# Editing a nanobody against the nucleoid-associated protein EYO12_01235

The target was EYO12_01235, from Candidatus Saccharibacteria: MSKFDQAKMVMQMRKVQKQLAKTVVEVEAGEGAVKIQMTGEQKVKNVEIDPEKVDIENIGELEDWLKDAFRDAIKNSQAEAAEKMKPFLGGGGLGNLGL

The starting binder was a nanobody (VHH): QVQLVESGGGLVQAGGSLRLSCAASGRTSNIGAIGWFRQAQGKEREFVATILLSSSFTYYTNSVKGRFTISRDDATNTVYLQMNSLKPEDTAIYYCAADQRGLSYIVIDESSFDYWGQGTQVTVSS

Folding the sequences together gives this model.
């Protein structure tokens, strides 16, 4: 692999990293009681709780919804990362440059 | 494979309303989400709203919440953006976008959308 080809691959991987930082998935639990936004780098961007849908006398339910929402956010964030990294998986680097 | 055609743009006075349409044709069976983005003169394209076709879940950028409504016609491959209480800052080219991965969760980044329409101009005069 030439130094020119290596530089193009590094530039394309940096482009994908920037795309992942801007990629946002949103998930919900409890019919909208909990909403989480997470980036493609698994950085939590926002957590929203609707107080009208939360039973303060049953905090365990809210805790379960948060666990479900975070699990889904991580899963979906990983799926987005895998999709955007797809051209680089399997060691095919040069064939994916410029696509 | 998938063609997206926007319509319904135009000139409107502040406080007015417009309804944009996005008609999808071609191999539409793998579309999971249809979204609207907009680009004002000299600015980056920004997310506006999206709808999941499987669940009809919707998501809006904060600046349009309560004013814009995204919806779909189940009988057609058409998605609408109803824009009410328009402001001069809503002036932009509006783009319809679709994925080809059967998305079942909300994404709001343009790089997650595979197909794009040519855009329709919305101009809101003060």
């Amino acid at each position: 692999m030439s130094k020119f080809d290596q530089a193009k691959m590094v530039m394309q991987m940096r482009k994908v990293q920037k795309q992942l930082a801007k990629t946002v998935v949103e998930v919900e639990a409890g019919e909208g009681a909990v909403k989480i936004q997470m980036t493609g780098e698994q950085k939590v961007k926002n957590v929203e709780i609707d107080p009208e849908k939360v039973d303060i006398e049953n905090i365990g339910e809210l805790e379960d919804w948060l666990k479900d929402a975070f699990r889904d956010a991580i899963k979906n964030s990983q799926a987005e990362a895998a999709e955007k990294m797809k051209p680089f998986l399997g060691g095919g680097g040069l064939g994916n440059l410029g696509l | 494979q998938v063609q997206l055609v926007e319509s319904g743009g135009g000139l409107v006075q502040a406080g007015g309303s417009l309804r944009l349409s996005c008609a999808a044709s071609g191999r539409t069976s793998n579309i999971g989400a249809i979204g609207w983005f907009r680009q004002a003169q000299g600015k980056e394209r920004e997310f506006v709203a999206t709808i999941l076709l499987s669940s009809s879940f919707t998501y809006y950028t904060n600046s349009v919440k309560g004013r814009f409504t995204i919806s779909r016609d189940d009988a057609t491959n058409t998605v609408y953006l109803q824009m009410n209480s328009l402001k001069p800052e809503d002036t932009a080219i509006y783009y319809c976008a679709a994925d080809q991965r059967g998305l079942s969760y909300i994404v709001i980044d343009e790089s997650s959308f595979d197909y794009w329409g040519q855009g329709t101009q919305v101009t809101v005069s003060s």

Residues are numbered sequentially along each chain, not by an antibody scheme. The site combined a target strand running from V24 to E28, the nearby strand residue Q37, and a helical face bearing N76, A79, E80, E83 and K84. Just before the strand came helical Q19 and K22 and the loop residue T23. The nanobody met this glutamate-rich surface with its CDR2 and CDR3 loops.

All structures and binding outcomes here were predicted in silico rather than measured, with designs judged by a model's interface score. Each trial made one edit to the incumbent, the best design up to that point.

## Trial 1: F57R

The binder's F57, in CDR2, rested against target E28. Arginine in its place was predicted to boost binding, and the edit was carried forward. R57 kept the packing and added a salt bridge to E28, so the gain probably came from giving that acidic side chain a positive partner.

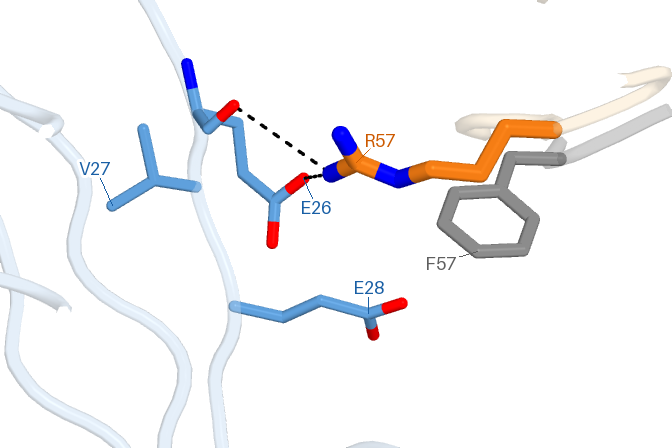
F57R beside target E26, V27 and E28, with the old side chain in gray, the new one in orange and target residues in blue. The close-ups each come from a single predicted structure, whose polar contacts are dashed; only those that persist from model to model count as bonds in the text.

## Trial 2: V107S

In CDR3, V107 lay against target E80. The serine variant was a far poorer predicted binder and was discarded. The model could no longer place the nanobody reliably, which suggested that a small polar side chain could not supply valine's nonpolar packing.

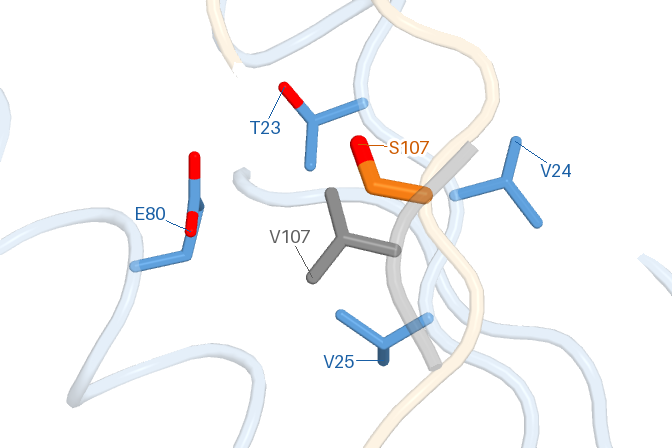
V107S with target T23, V24, V25 and E80.

## Trial 3: A33S

A33, in CDR1, had no consistent contact with the target. Swapping it for serine left the score about level, and the incumbent stayed. The added hydroxyl found no lasting partner on the target.

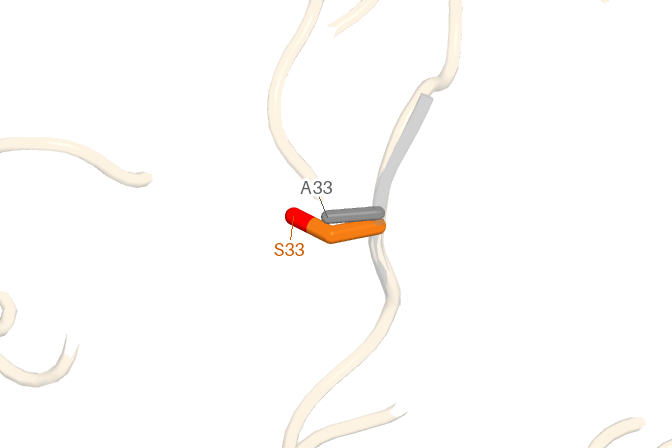
A33S, with no target residue near enough to draw.

## Trial 4: D114N

The CDR3 residue D114 did not engage the target steadily. With asparagine there, the design was superior by the score and became the incumbent. N114 made no regular contact either, so contacts did not explain the gain. Removing a negative charge may have eased longer-range repulsion from the acidic site.

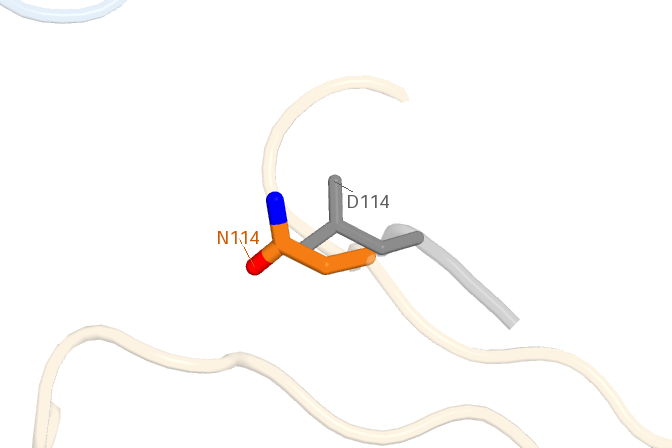
D114N, with no target residue in drawing range.

## Trial 5: A33S

Serine was tried again at A33, still without a stable target partner, in a binder now carrying N114. This time the edit was predicted to diminish binding, and alanine remained. S33 again formed no persistent contact, leaving the difference unexplained, though an edit's effect can depend on the surrounding sequence.

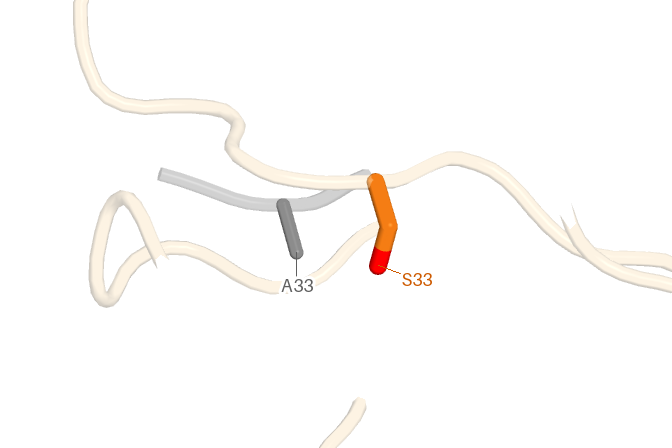
A33S, with no target residue close enough to appear.

## Trial 6: G102H

G102 sat in CDR3 without a regular target contact. Histidine proved inferior by the score and was dropped. H102 gained no firm partner, while the binder lost R101's packing against target E83, I106's against E26, and S112's hydrogen bond to E80. Glycine's small size or backbone freedom may have let the loop seat those residues.

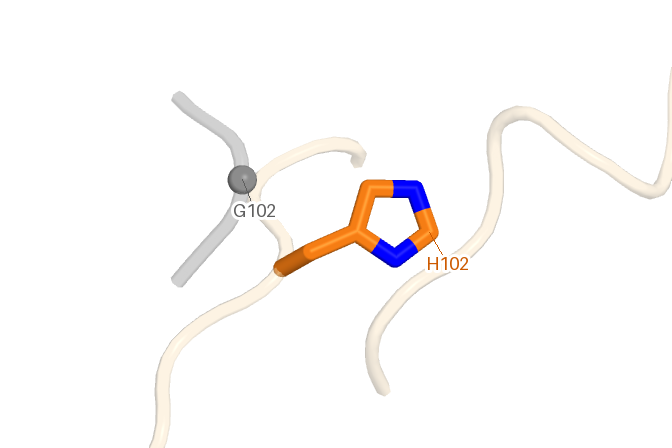
G102H, with no target residue near enough to show.

## Trial 7: V107I

The binder's V107, which touched target E80, was enlarged to isoleucine. The result was a poorer predicted binder, so valine stayed. I107 still met E80 and also reached T23, but more contact did not mean a better fit. Together with the serine result, this suggested a space suited to a valine-sized nonpolar group.

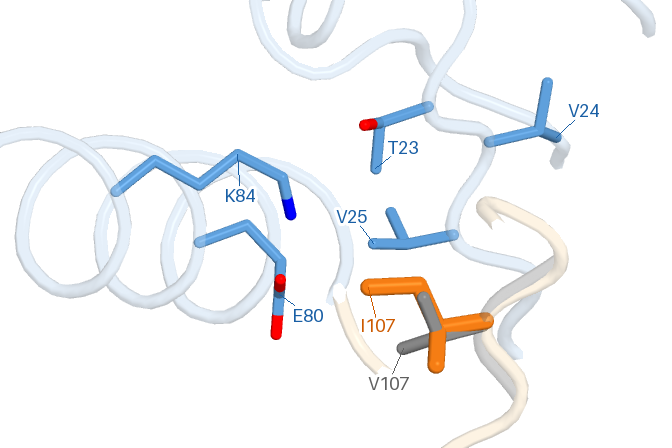
V107I among target T23, V24, V25, E80 and K84.

## Trial 8: R101Y

R101, in CDR3, formed a salt bridge with target E80 and leaned on E83. Tyrosine was predicted to diminish binding sharply and was rejected. Y101 only grazed E83, and the salt bridge was gone. A neutral ring was apparently a poor substitute for a long, positive side chain beside these glutamates.

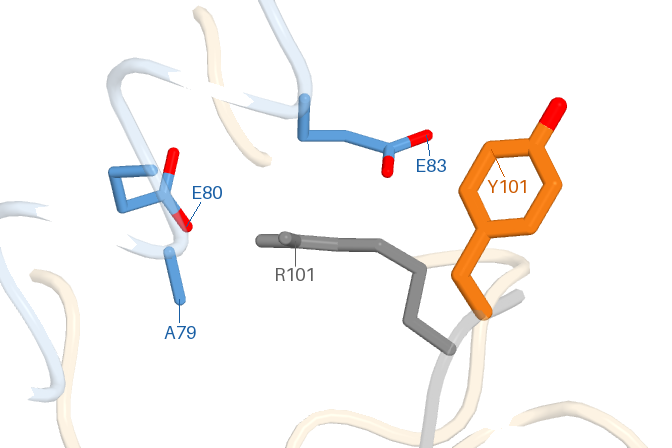
R101Y with target A79, E80 and E83.

## Trial 9: R57Y

In the incumbent, R57 packed against target E28 and now made salt bridges to both E26 and E28. The tyrosine version was inferior by the score, and arginine was retained. Y57 preserved the packing but, like the original phenylalanine, offered no positive charge, which likely accounted for the decline.

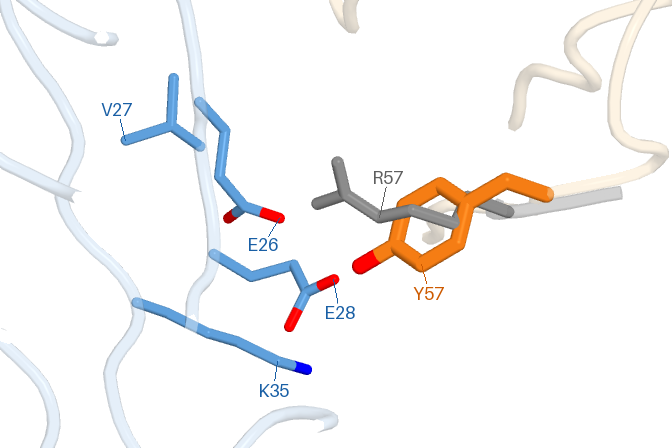
R57Y near target E26, V27, E28 and K35.

## Trial 10: I106L

I106, in CDR3, lay against target E26, and their backbones shared a hydrogen bond. Changing it to leucine gave a much poorer predicted binder, which was set aside. L106 kept the backbone bond but lost the packing. Isoleucine branches closer to the backbone than leucine and favors extended conformations, so its shape may have suited pairing with the target strand.

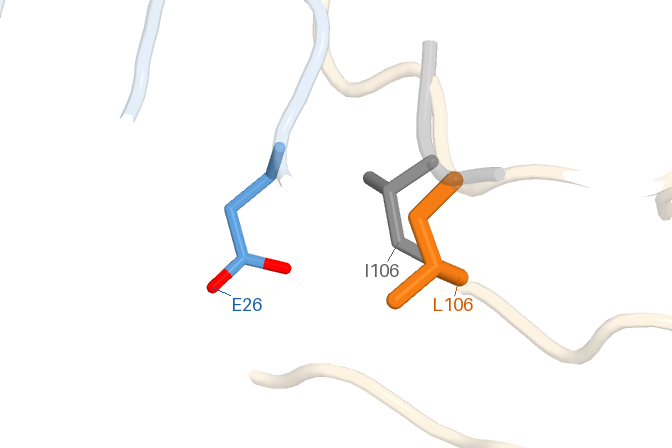
I106L beside target E26.

## Trial 11: S104T

S104 was a CDR3 residue with no sustained target contact. Threonine made little difference to predicted binding and was not adopted. T104 also had no steady partner, so its extra methyl group presumably had little to gain or disturb.

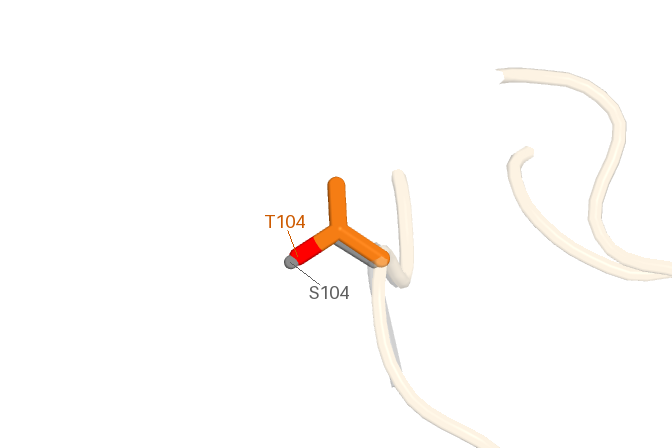
S104T, with no target residue within drawing distance.

## Trial 12: D109G

In the incumbent's CDR3, D109 touched target T23 and formed a salt bridge with K84. Glycine was predicted to boost binding, and this design took over as incumbent. G109 held neither contact, so the local interactions did not explain the improvement. Less negative charge or a more adaptable backbone might have outweighed their loss.

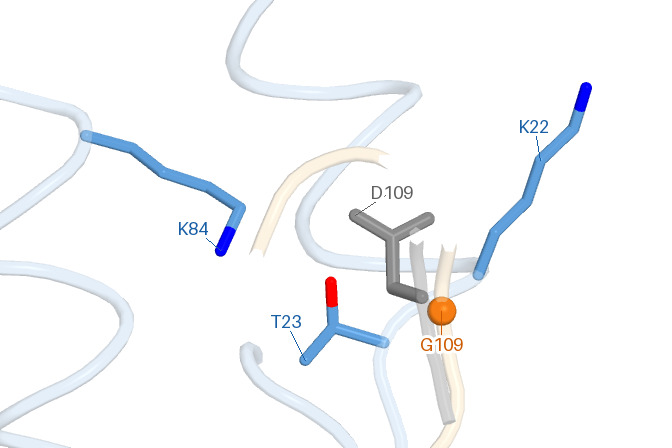
D109G with target K22, T23 and K84.

## Trial 13: Y59N

Y59, in CDR2, rested on target E26 and hydrogen-bonded to Q37. By the score, asparagine was about equal, and the incumbent kept tyrosine. N59 exchanged those contacts for a hydrogen bond to E26, which may have compensated for the missing ring.

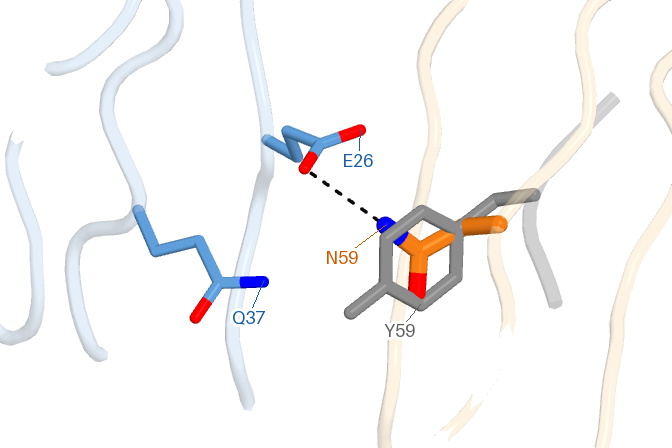
Y59N with target E26 and Q37.

## Trial 14: Y105R

The CDR3 residue Y105 spanned the target's strand and helix, nestling against V25, N76 and E80 and hydrogen-bonding to E80. Arginine was far inferior by the score and was not kept. No dependable binding arrangement emerged for this variant. Even near a glutamate, positive charge seemingly could not replace the fit of tyrosine's ring and hydroxyl.

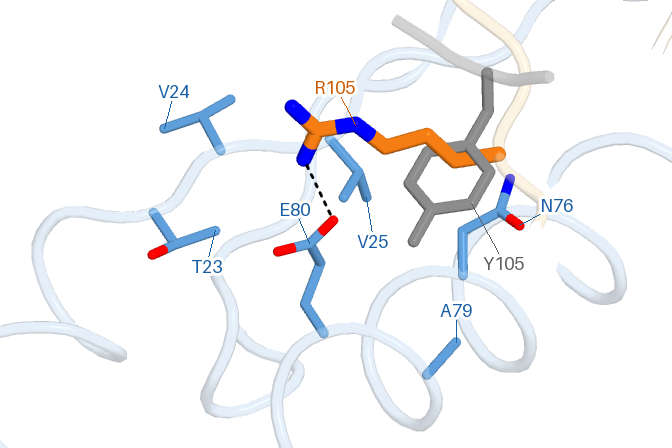
Y105R among target T23, V24, V25, N76, A79 and E80.

## Trial 15: I108Q

I108, in CDR3, met target V24 through both packing and a hydrogen bond between backbones. Glutamine was predicted to diminish binding greatly, so isoleucine remained.

Q108 retained both interactions, but others shifted. The binder's I106 lost its backbone bond to target E26, while V107 gained one to V24 and Y59 gained a hydrogen bond to E26. R57 and R101 stopped packing against target E28 and E83, respectively, and R57 came close to the target's similarly charged K35. The polar replacement may have unsettled the loop's alignment along the strand.

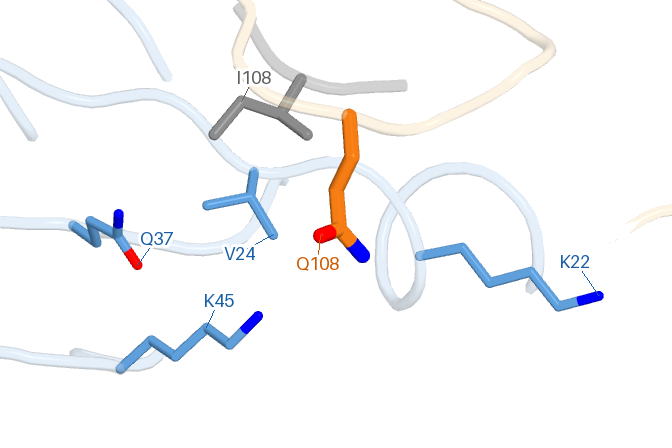
I108Q with target K22, V24, Q37 and K45.

## Trial 16: Y105A

The binder's Y105, with its contacts to target V25, N76 and E80, was cut back to alanine. This made a far poorer predicted binder, and the incumbent stood. A105 merely brushed E26, V27 and N76. Considered alongside arginine, the result pointed to a need for tyrosine's broad ring, its hydroxyl, or both.

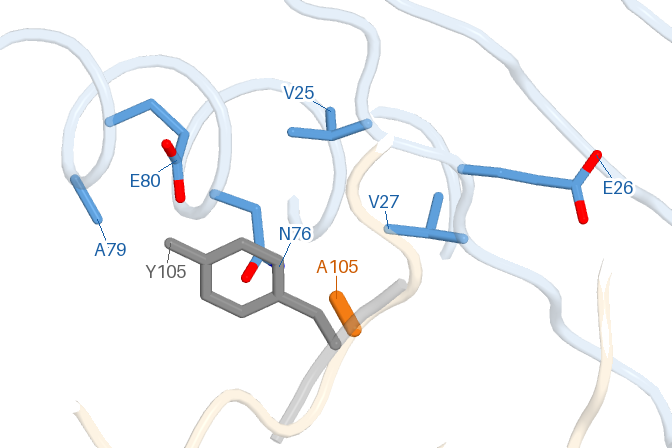
Y105A with target V25, E26, V27, N76, A79 and E80.

## Trial 17: R57L

Leucine replaced the binder's R57, which had packed against target E28 and formed salt bridges with E26 and E28. The variant was markedly inferior by the score and was discarded. L57 made no lasting target contact. It lacked both arginine's charge and the packing that the aromatic residues had managed, a plausible reason for the large drop.

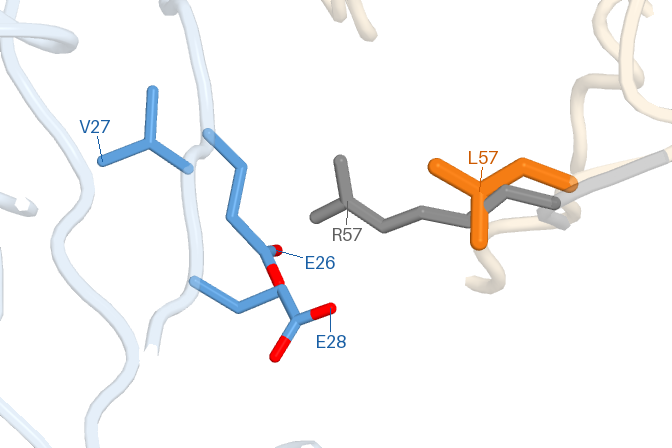
R57L beside target E26, V27 and E28.

## The final design: F57R, D114N and D109G

The best design overall carried these three edits: QVQLVESGGGLVQAGGSLRLSCAASGRTSNIGAIGWFRQAQGKEREFVATILLSSSRTYYTNSVKGRFTISRDDATNTVYLQMNSLKPEDTAIYYCAADQRGLSYIVIGESSFNYWGQGTQVTVSS

It was a far better predicted binder than the starting nanobody, and its interface was modelled with confidence. CDR3 ran along the target strand and reached across to the helix, with the binder's S111 also resting against target Q19.

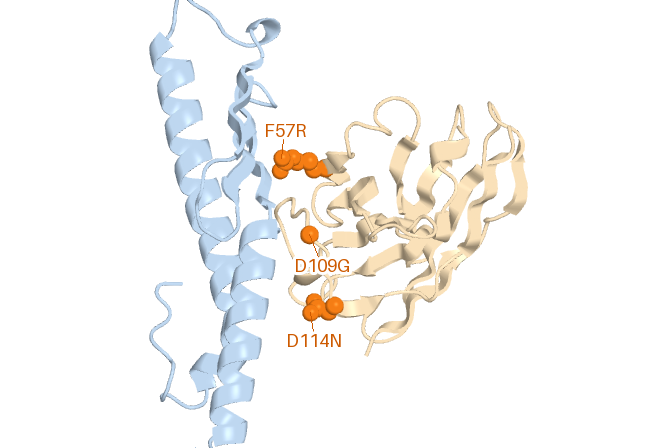
The whole final complex, with the target in pale blue, the binder in pale orange and side chains that differ from the start as orange spheres.

## What this target wants from a binder

The predictions favored a closely fitted CDR3: tyrosine at 105 between strand and helix, valine at 107 against target E80, and isoleucines at 106 and 108, whose backbones paired with target E26 and V24. Around this core, they favored arginine at binder position 57, facing E26 and E28, and at 101, facing E80 and E83. The binder's S112 hydrogen-bonded to target E80 and K84 but was never varied, while position 59 accepted tyrosine or asparagine about equally.

The predictions also preferred glycine at 109 and asparagine at 114 over aspartate, consistent with limiting negative charge near an acidic site. They argued against neutral replacements for the interface arginines, polar residues at 107 or 108, histidine in place of G102, and arginine or alanine at 105. At 106 and 107, even swapping one branched nonpolar side chain for another diminished predicted binding.